Biochemist: The target is a bacterial zinc finger DksA/TraR C4-type domain-containing protein.

Its sequence is: MAAMDKNKLVHFTKKLLTEYERVQKELGYLQTDIAELEGTSLVTEYEEKSSIEEQKDYILNFLTHDAAELKEIQLALQKTLDGTYGICERCGQTIEEDRLEAVPTGRYCKKCEEELEKEQR

The starting minibinder is: QSSKEELLELLDLLAKYFAKISEAYKELVEEVKKEFEEKYPKGDDSDDDLMEIFDKLLEKIADARKQ

In silico complex, binder last:
Amino acid sequence: MAAMDKNKLVHFTKKLLTEYERVQKELGYLQTDIAELEGTSLVTEYEEKSSIEEQKDYILNFLTHDAAELKEIQLALQKTLDGTYGICERCGQTIEEDRLEAVPTGRYCKKCEEELEKEQR
Amino acid sequence: QSSKEELLELLDLLAKYFAKISEAYKELVEEVKKEFEEKYPKGDDSDDDLMEIFDKLLEKIADARKQ
Repeated sequence: MAAMDKNKLVHFTKKLLTEYERVQKELGYLQTDIAELEGTSLVTEYEEKSSIEEQKDYILNFLTHDAAELKEIQLALQKTLDGTYGICERCGQTIEEDRLEAVPTGRYCKKCEEELEKEQR
Repeated sequence: QSSKEELLELLDLLAKYFAKISEAYKELVEEVKKEFEEKYPKGDDSDDDLMEIFDKLLEKIADARKQ
């Protein structure tokens, strides 16, 4: 069994929760921005509507990215809660700590990441 | 930052996270936090004692998920 030290598990769980809060707050600001643009579109002259729709599309792309990031963080948090955090989803070995420090939502160890990259060629 | 402060910060972050997802999980975290503060009121505790509290939290959450 590849067991993570509990002090390290606390460290990564806090890191994930902090990042979740940051991204969720950003998502909330983007949702507010969209609502303001929709209100403006309802009362704005026709000549500026296309610019407002371009701004909405730009913000929606960021919302999509943030929603995906929140999902990745939530899945990683579920792993901390069920005791599987830091286990490679492909080979079942421990993911290197320096990889998790750089990308706390990481799913694969170094070896398996390299194998997956070769498979994508 | 002491091990007690680090665990309390974690519990506060978890409660905030669960407040947006499940009131039941939020209440479990608050219950564990209260039990922790009652068991270690002076803040002089070992890392092993703190990890025991964290393990207890994880067990409670796992049991709640089975419902």

All structures and binding changes here are computed predictions, unconfirmed by measurement.

What happens with the binder substitutions L10->A, L13->M and L14->F?

Structural biologist: Predicted binding is sharply reduced, so the starting design remains the incumbent. These helix 1 leucines cover the target's V10, T13, K14 and L17. The candidate cannot be placed reliably on the target. Disrupting this hydrophobic patch is a plausible cause, but no single substitution can be blamed.

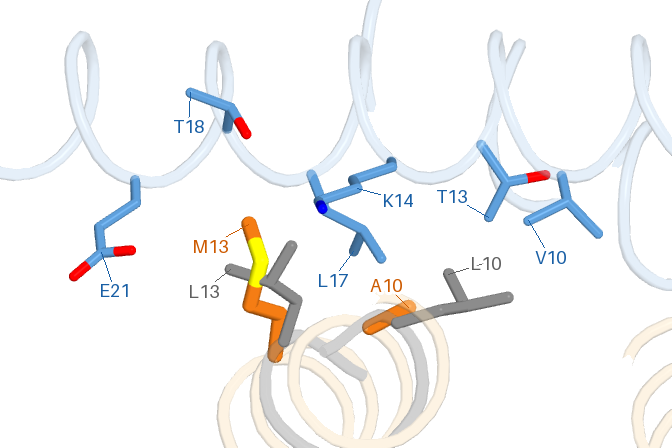
Binder L13->M and L10->A, with old side chains gray, new ones orange, and target V10, T13, K14, L17, T18 and E21 blue. Dashes in these pictures mark polar contacts in a single prediction; the discussion ignores those that don't recur across predictions.

Biochemist: What about Q1->S with L14->F?

Structural biologist: Predicted binding is essentially unchanged, and neither is kept. Binder Q1, at the chain's tip, only grazes target K14, and serine makes no lasting contact. Binder L14 touches target L17, while the larger phenylalanine also reaches T13 and L81, without a net benefit in this pairing.

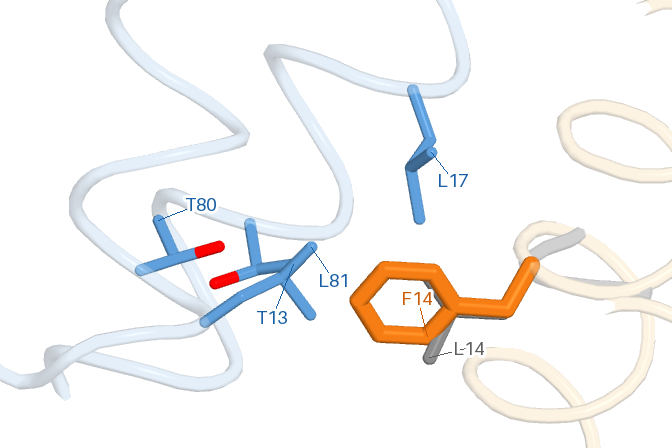
Binder L14->F beside target T13, L17, T80 and L81.

Biochemist: And L14->F with K20->G?

Structural biologist: This pair improves predicted binding and becomes the incumbent. Binder F14 again spans target T13, L17 and L81. Farther along helix 1, glycine gives up the lysine's hydrogen bond and packing with target Q24, while binder Y17 gains contact with target Q74. Removing the lysine may let the aromatic rings settle better, though neither substitution is seen alone.

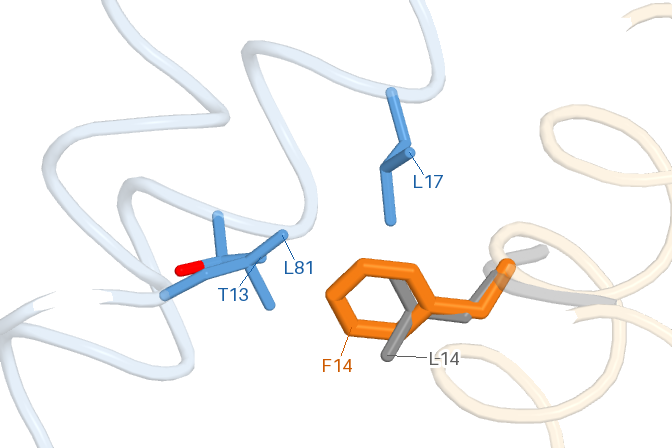
Binder L14->F with target T13, L17 and L81.

Biochemist: How do Y17->F and R65->V fare on that background?

Structural biologist: They reduce predicted binding and are dropped. Phenylalanine keeps the tyrosine's contacts with target L17, Y20, Q74 and L77, but lacks its hydroxyl. In helix 3, valine loses the arginine's faint contact with target Q78, L81 and D82. Binder S2 gains hydrogen bonding to target N7 and binder L7 meets target V10, but binder E6 loses its salt bridge to target K14. The polar losses may outweigh the gains.

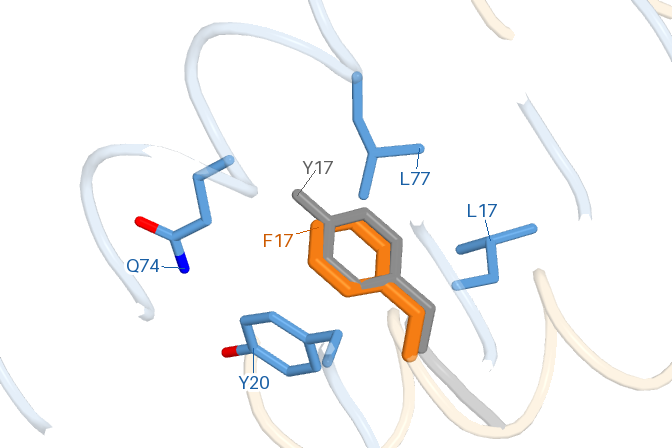
Binder Y17->F among target L17, Y20, Q74 and L77.

Biochemist: What do L13->M and I61->P do?

Structural biologist: Predicted binding is greatly reduced, so the incumbent stays. Binder L13 rests against target K14 and L17, and binder I61 against target L81; neither replacement holds a contact. The binder shifts, and its E6 and E9 lose their salt bridges to target K14. Proline lacks the backbone hydrogen-bond donor a helix needs and may distort helix 3, though methionine could contribute too.

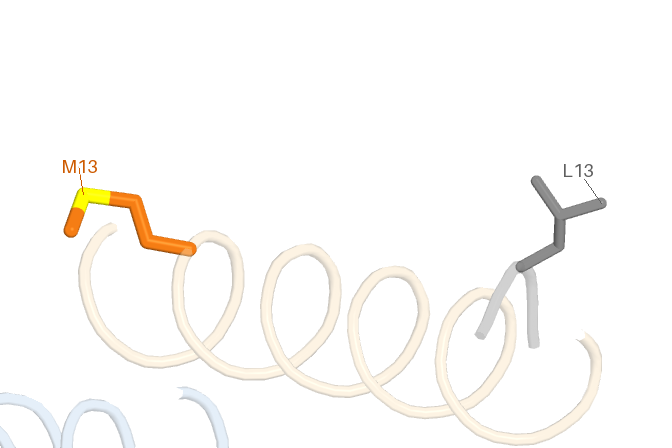
Binder L13->M, with the old binder overlaid on the new pose and no target residue near enough to draw.

Biochemist: What about F18->D with D55->Y?

Structural biologist: The pair strongly reduces predicted binding and is discarded. In the incumbent, F18 on helix 1 brushes target L81, and D55 on helix 3 forms a salt bridge with target K6. No dependable bound arrangement emerges for the candidate. It puts a charge near a hydrophobic surface and removes a charge partner, and either could be costly.

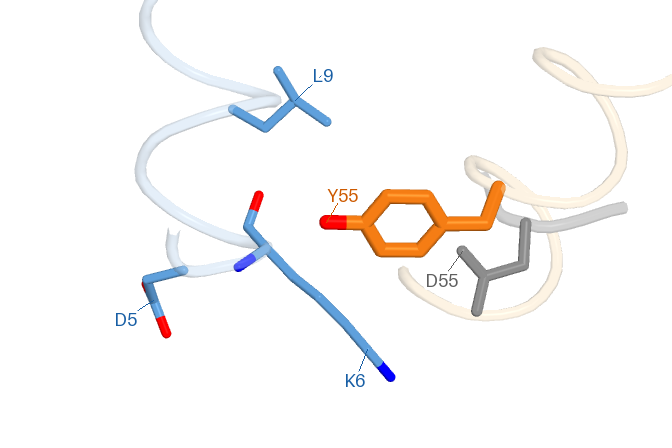
Binder D55->Y near target D5, K6 and L9.

Biochemist: And K16->R with L28->I?

Structural biologist: Predicted binding is improved, and both carry forward. On helix 1, arginine keeps the lysine's salt bridge to target E21 and adds packing against it, perhaps because its broad, flat charged group offers more surface. Binder position 28, in helix 2, has no persistent target contact with either side chain. Arginine offers the more visible explanation, but an effect of isoleucine on the fold remains possible.

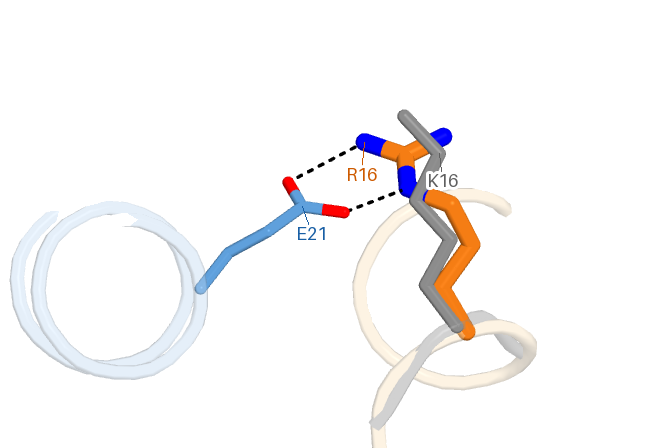
Binder K16->R beside target E21.

Biochemist: How does a candidate with Y17->R and L58->I compare?

Structural biologist: Its predicted binding is sharply reduced, and it is set aside. Binder Y17 lies against target L17, Y20, Q74 and L77, while L58 on binder helix 3 meets target L81. The candidate has no trustworthy placement. A charged arginine probably suits the tyrosine's largely hydrophobic site poorly, and isoleucine's different branching may also disturb packing.

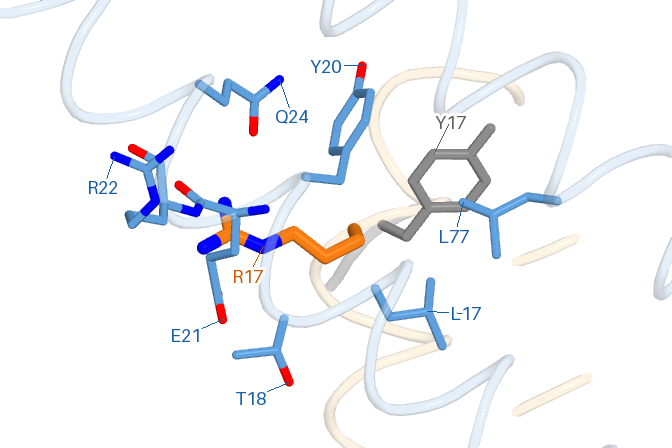
Binder Y17->R overlaid on the earlier design's pose, with target residues including L17, Y20, E21 and L77.

Biochemist: What comes of E59->R and K60->R?

Structural biologist: They leave predicted binding about unchanged and are not retained. Neither helix 3 position engages the target consistently, before or after, which probably explains why even a charge reversal is tolerated.

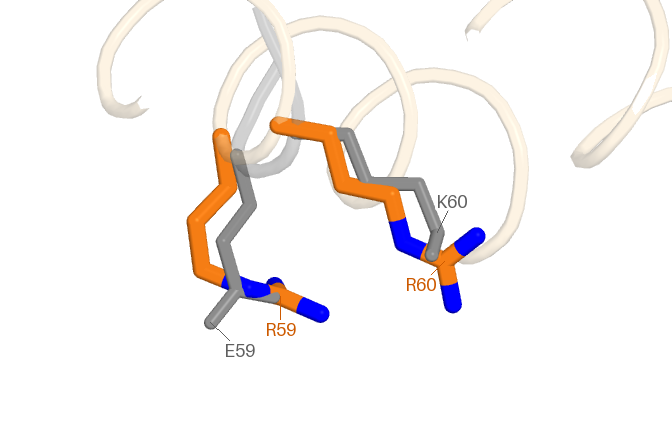
Binder E59->R and K60->R, with no target residue close enough to show.

Biochemist: And L13->A with Y17->L?

Structural biologist: Predicted binding is greatly reduced, and the incumbent stands. Binder L13 and Y17 both touch target L17, with the leucine also reaching target K14 and the tyrosine target Y20, Q74 and L77. Both replacements are smaller and may leave this surface poorly covered, although the candidate's position is too uncertain to assign contacts.

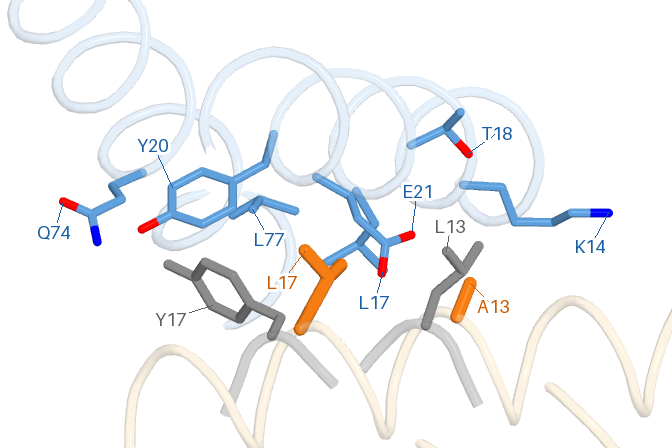
Binder Y17->L and L13->A overlaid on the earlier design's pose, with target residues including K14, L17, Y20 and L77.

Biochemist: What happens with F14->Y and R16->A?

Structural biologist: Here predicted binding is reduced, so neither stays. Tyrosine keeps the phenylalanine's contacts with target T13 and L17 but loses L81, whose nonpolar side chain may be a poor neighbour for a hydroxyl. Alanine gives up the salt bridge and packing with target E21, and binder E6 loses contact with target V10. Either substitution could account for the decline.

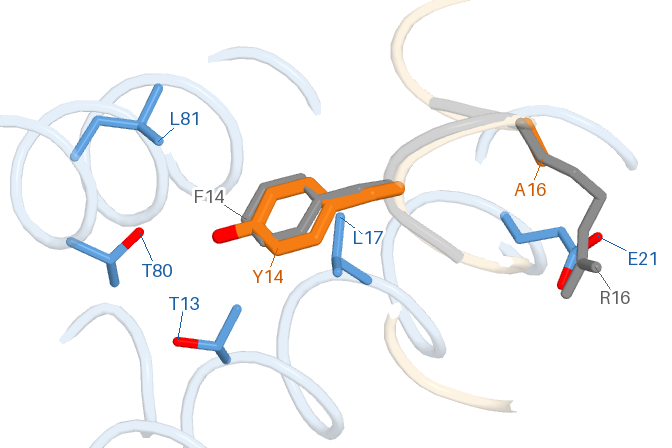
Binder F14->Y and R16->A with target T13, L17, E21, T80 and L81.

Biochemist: How about E9->D with I21->K?

Structural biologist: Predicted binding is effectively unchanged, and the incumbent remains. Both sit on helix 1. The shorter aspartate preserves the packing and salt bridge with target K14. Binder I21 only skims target Y20 and Q74, whereas lysine lies against that tyrosine and hydrogen-bonds to it. Binder E6 and L13 lose packing with target K14, so gains and losses may cancel.

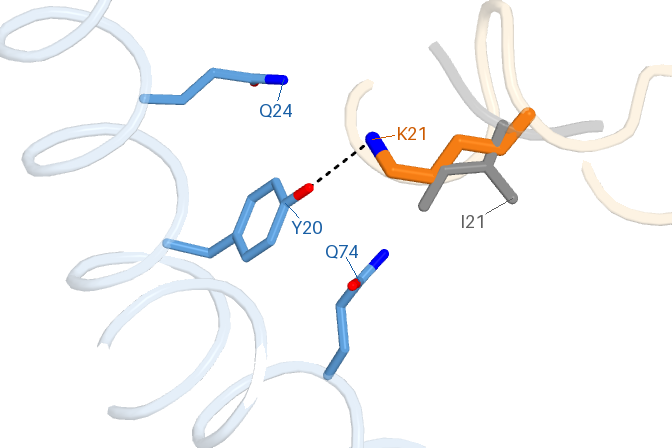
Binder I21->K near target Y20, Q24 and Q74.

Biochemist: And F14->E with R16->M?

Structural biologist: Together they severely reduce predicted binding and are dropped. There is no reliable model of this complex, but the chemistry suggests why. Glutamate puts a charge where the ring covers target T13, L17 and L81, and neutral methionine cannot replace the arginine's salt bridge to target E21.

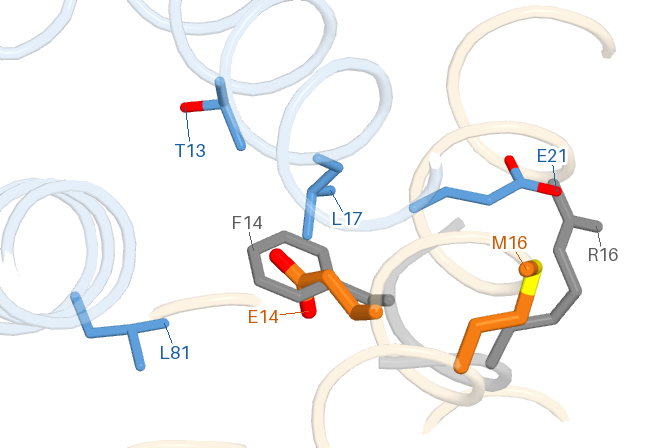
Binder F14->E and R16->M with target T13, L17, E21 and L81.

Biochemist: What do K4->R, L7->V and P41->D give?

Structural biologist: Improved predicted binding makes this candidate the incumbent. Binder positions 4 and 7 lie in helix 1 and position 41 in helix 2, and none holds a target contact before or after. Elsewhere, binder F54 gains packing with target T13, and binder D55 with target K6. Binder E6 loses packing with target V10 and K14, and binder L10 with target V10. The helices may settle differently, but the contacts do not clearly explain the gain.

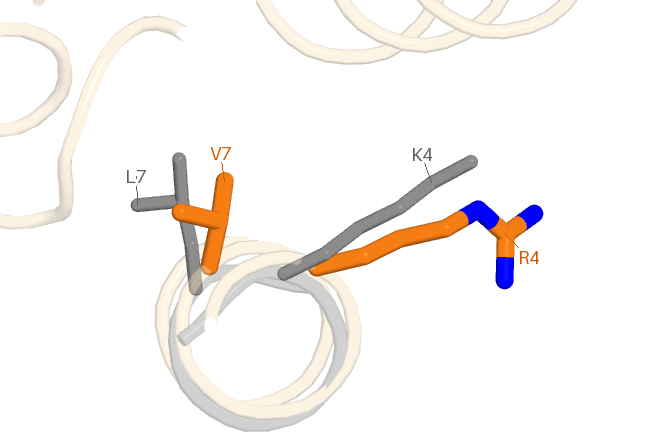
Binder K4->R and L7->V, with the old binder overlaid on the new pose and no target residue near enough to draw.

Biochemist: What about E6->D with A62->R?

Structural biologist: Predicted binding stays about unchanged, so neither is adopted. Binder position 6, on helix 1, makes no regular target contact with either acid. On helix 3, arginine hydrogen-bonds to the backbone of target L81, which alanine does not engage, and binder I61 gains contact with the same residue. A hydrogen bond at the rim may add little because water competes for it.

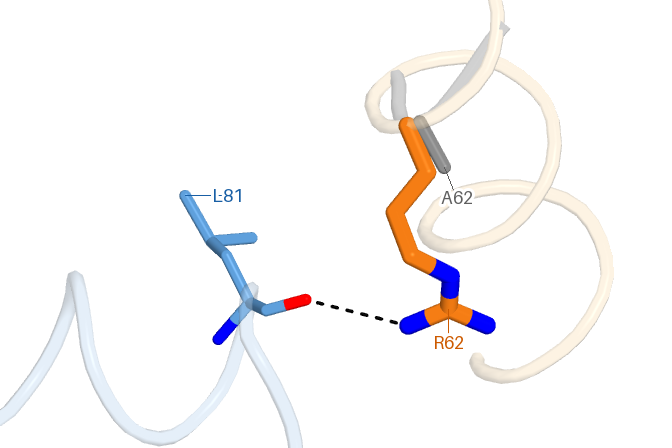
Binder A62->R beside target L81.

Biochemist: And E6->D with L10->A?

Structural biologist: That combination reduces predicted binding and is not kept. Aspartate now makes a salt bridge to target K14 that the incumbent's E6 lacks. Binder L10 lightly touches target K14 and L17; alanine grazes those and V10. Binder L13, F14 and Y17 gain packing, but on helix 3, L50 loses target V10 and M51 loses target N7. The leucine's bulk may help seat both helices together, though its role is not isolated.

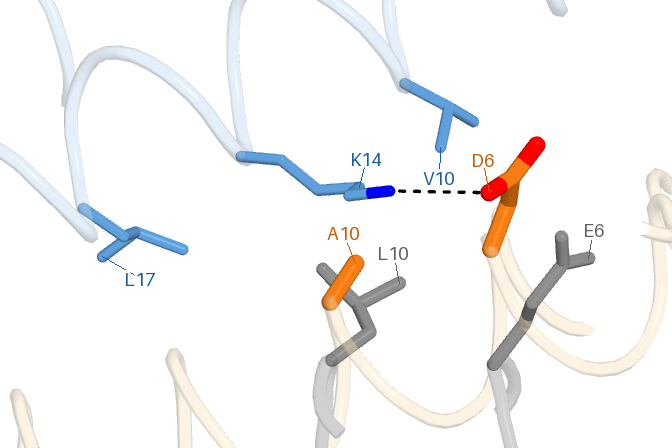
Binder L10->A and E6->D with target V10, K14 and L17.

Biochemist: How does E6->D fare with L13->M?

Structural biologist: Predicted binding is reduced, and the incumbent holds. Binder position 6 stays without a stable contact. Methionine extends from the leucine's partner, target L17, to K14 and T18 as well, but binder R16 loses its packing against target E21. The flexible methionine may fit less snugly despite its wider reach, although aspartate could share the blame.

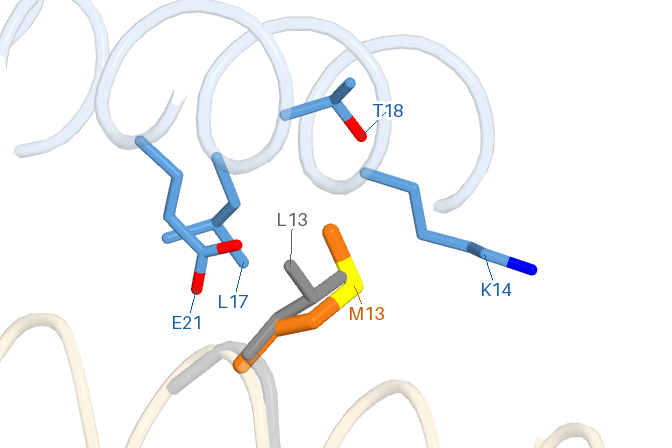
Binder L13->M with target K14, L17, T18 and E21.

Biochemist: Which design is best overall?

Structural biologist: It is the incumbent carrying K4->R, L7->V, L14->F, K16->R, K20->G, L28->I and P41->D. Its predicted binding is greatly improved over the start, and its interface is modelled with confidence.

Its sequence is: QSSREEVLELLDLFARYFAGISEAYKEIVEEVKKEFEEKYDKGDDSDDDLMEIFDKLLEKIADARKQ

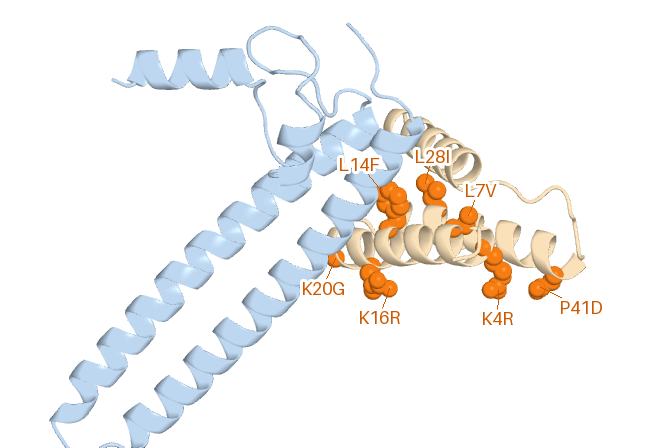
The whole final complex, with the target pale blue, the binder pale orange and side chains that differ from the start as orange spheres.

Biochemist: What does this target want from a binder?

Structural biologist: The predictions favor a hydrophobic face formed by helices 1 and 3, bordered by complementary charges. On binder helix 1, leucine at 13, phenylalanine at 14 and tyrosine at 17 gather around target L17, with the rings extending to target T13, Y20 and L77. Binder F18 and L58 cover target L81. On helix 3, the bulky nonpolar L50, M51 and F54 cover the target's K6, N7, L9, V10 and T13.

Around that face, the predictions favor an acid at binder position 9 for target K14, with either length apparently tolerated, arginine at 16 for target E21, and aspartate at 55 for target K6.

They disfavor candidates that put charges at binder positions 14, 17 or 18, shrink L10, L13 or Y17, place methionine at 13 or proline at 61, or remove the charge at 16 or 55. These lessons come from combined substitutions, so each individual assignment is an inference. Extra contacts alone do not ensure improved predicted binding, and positions that do not touch the target can still matter.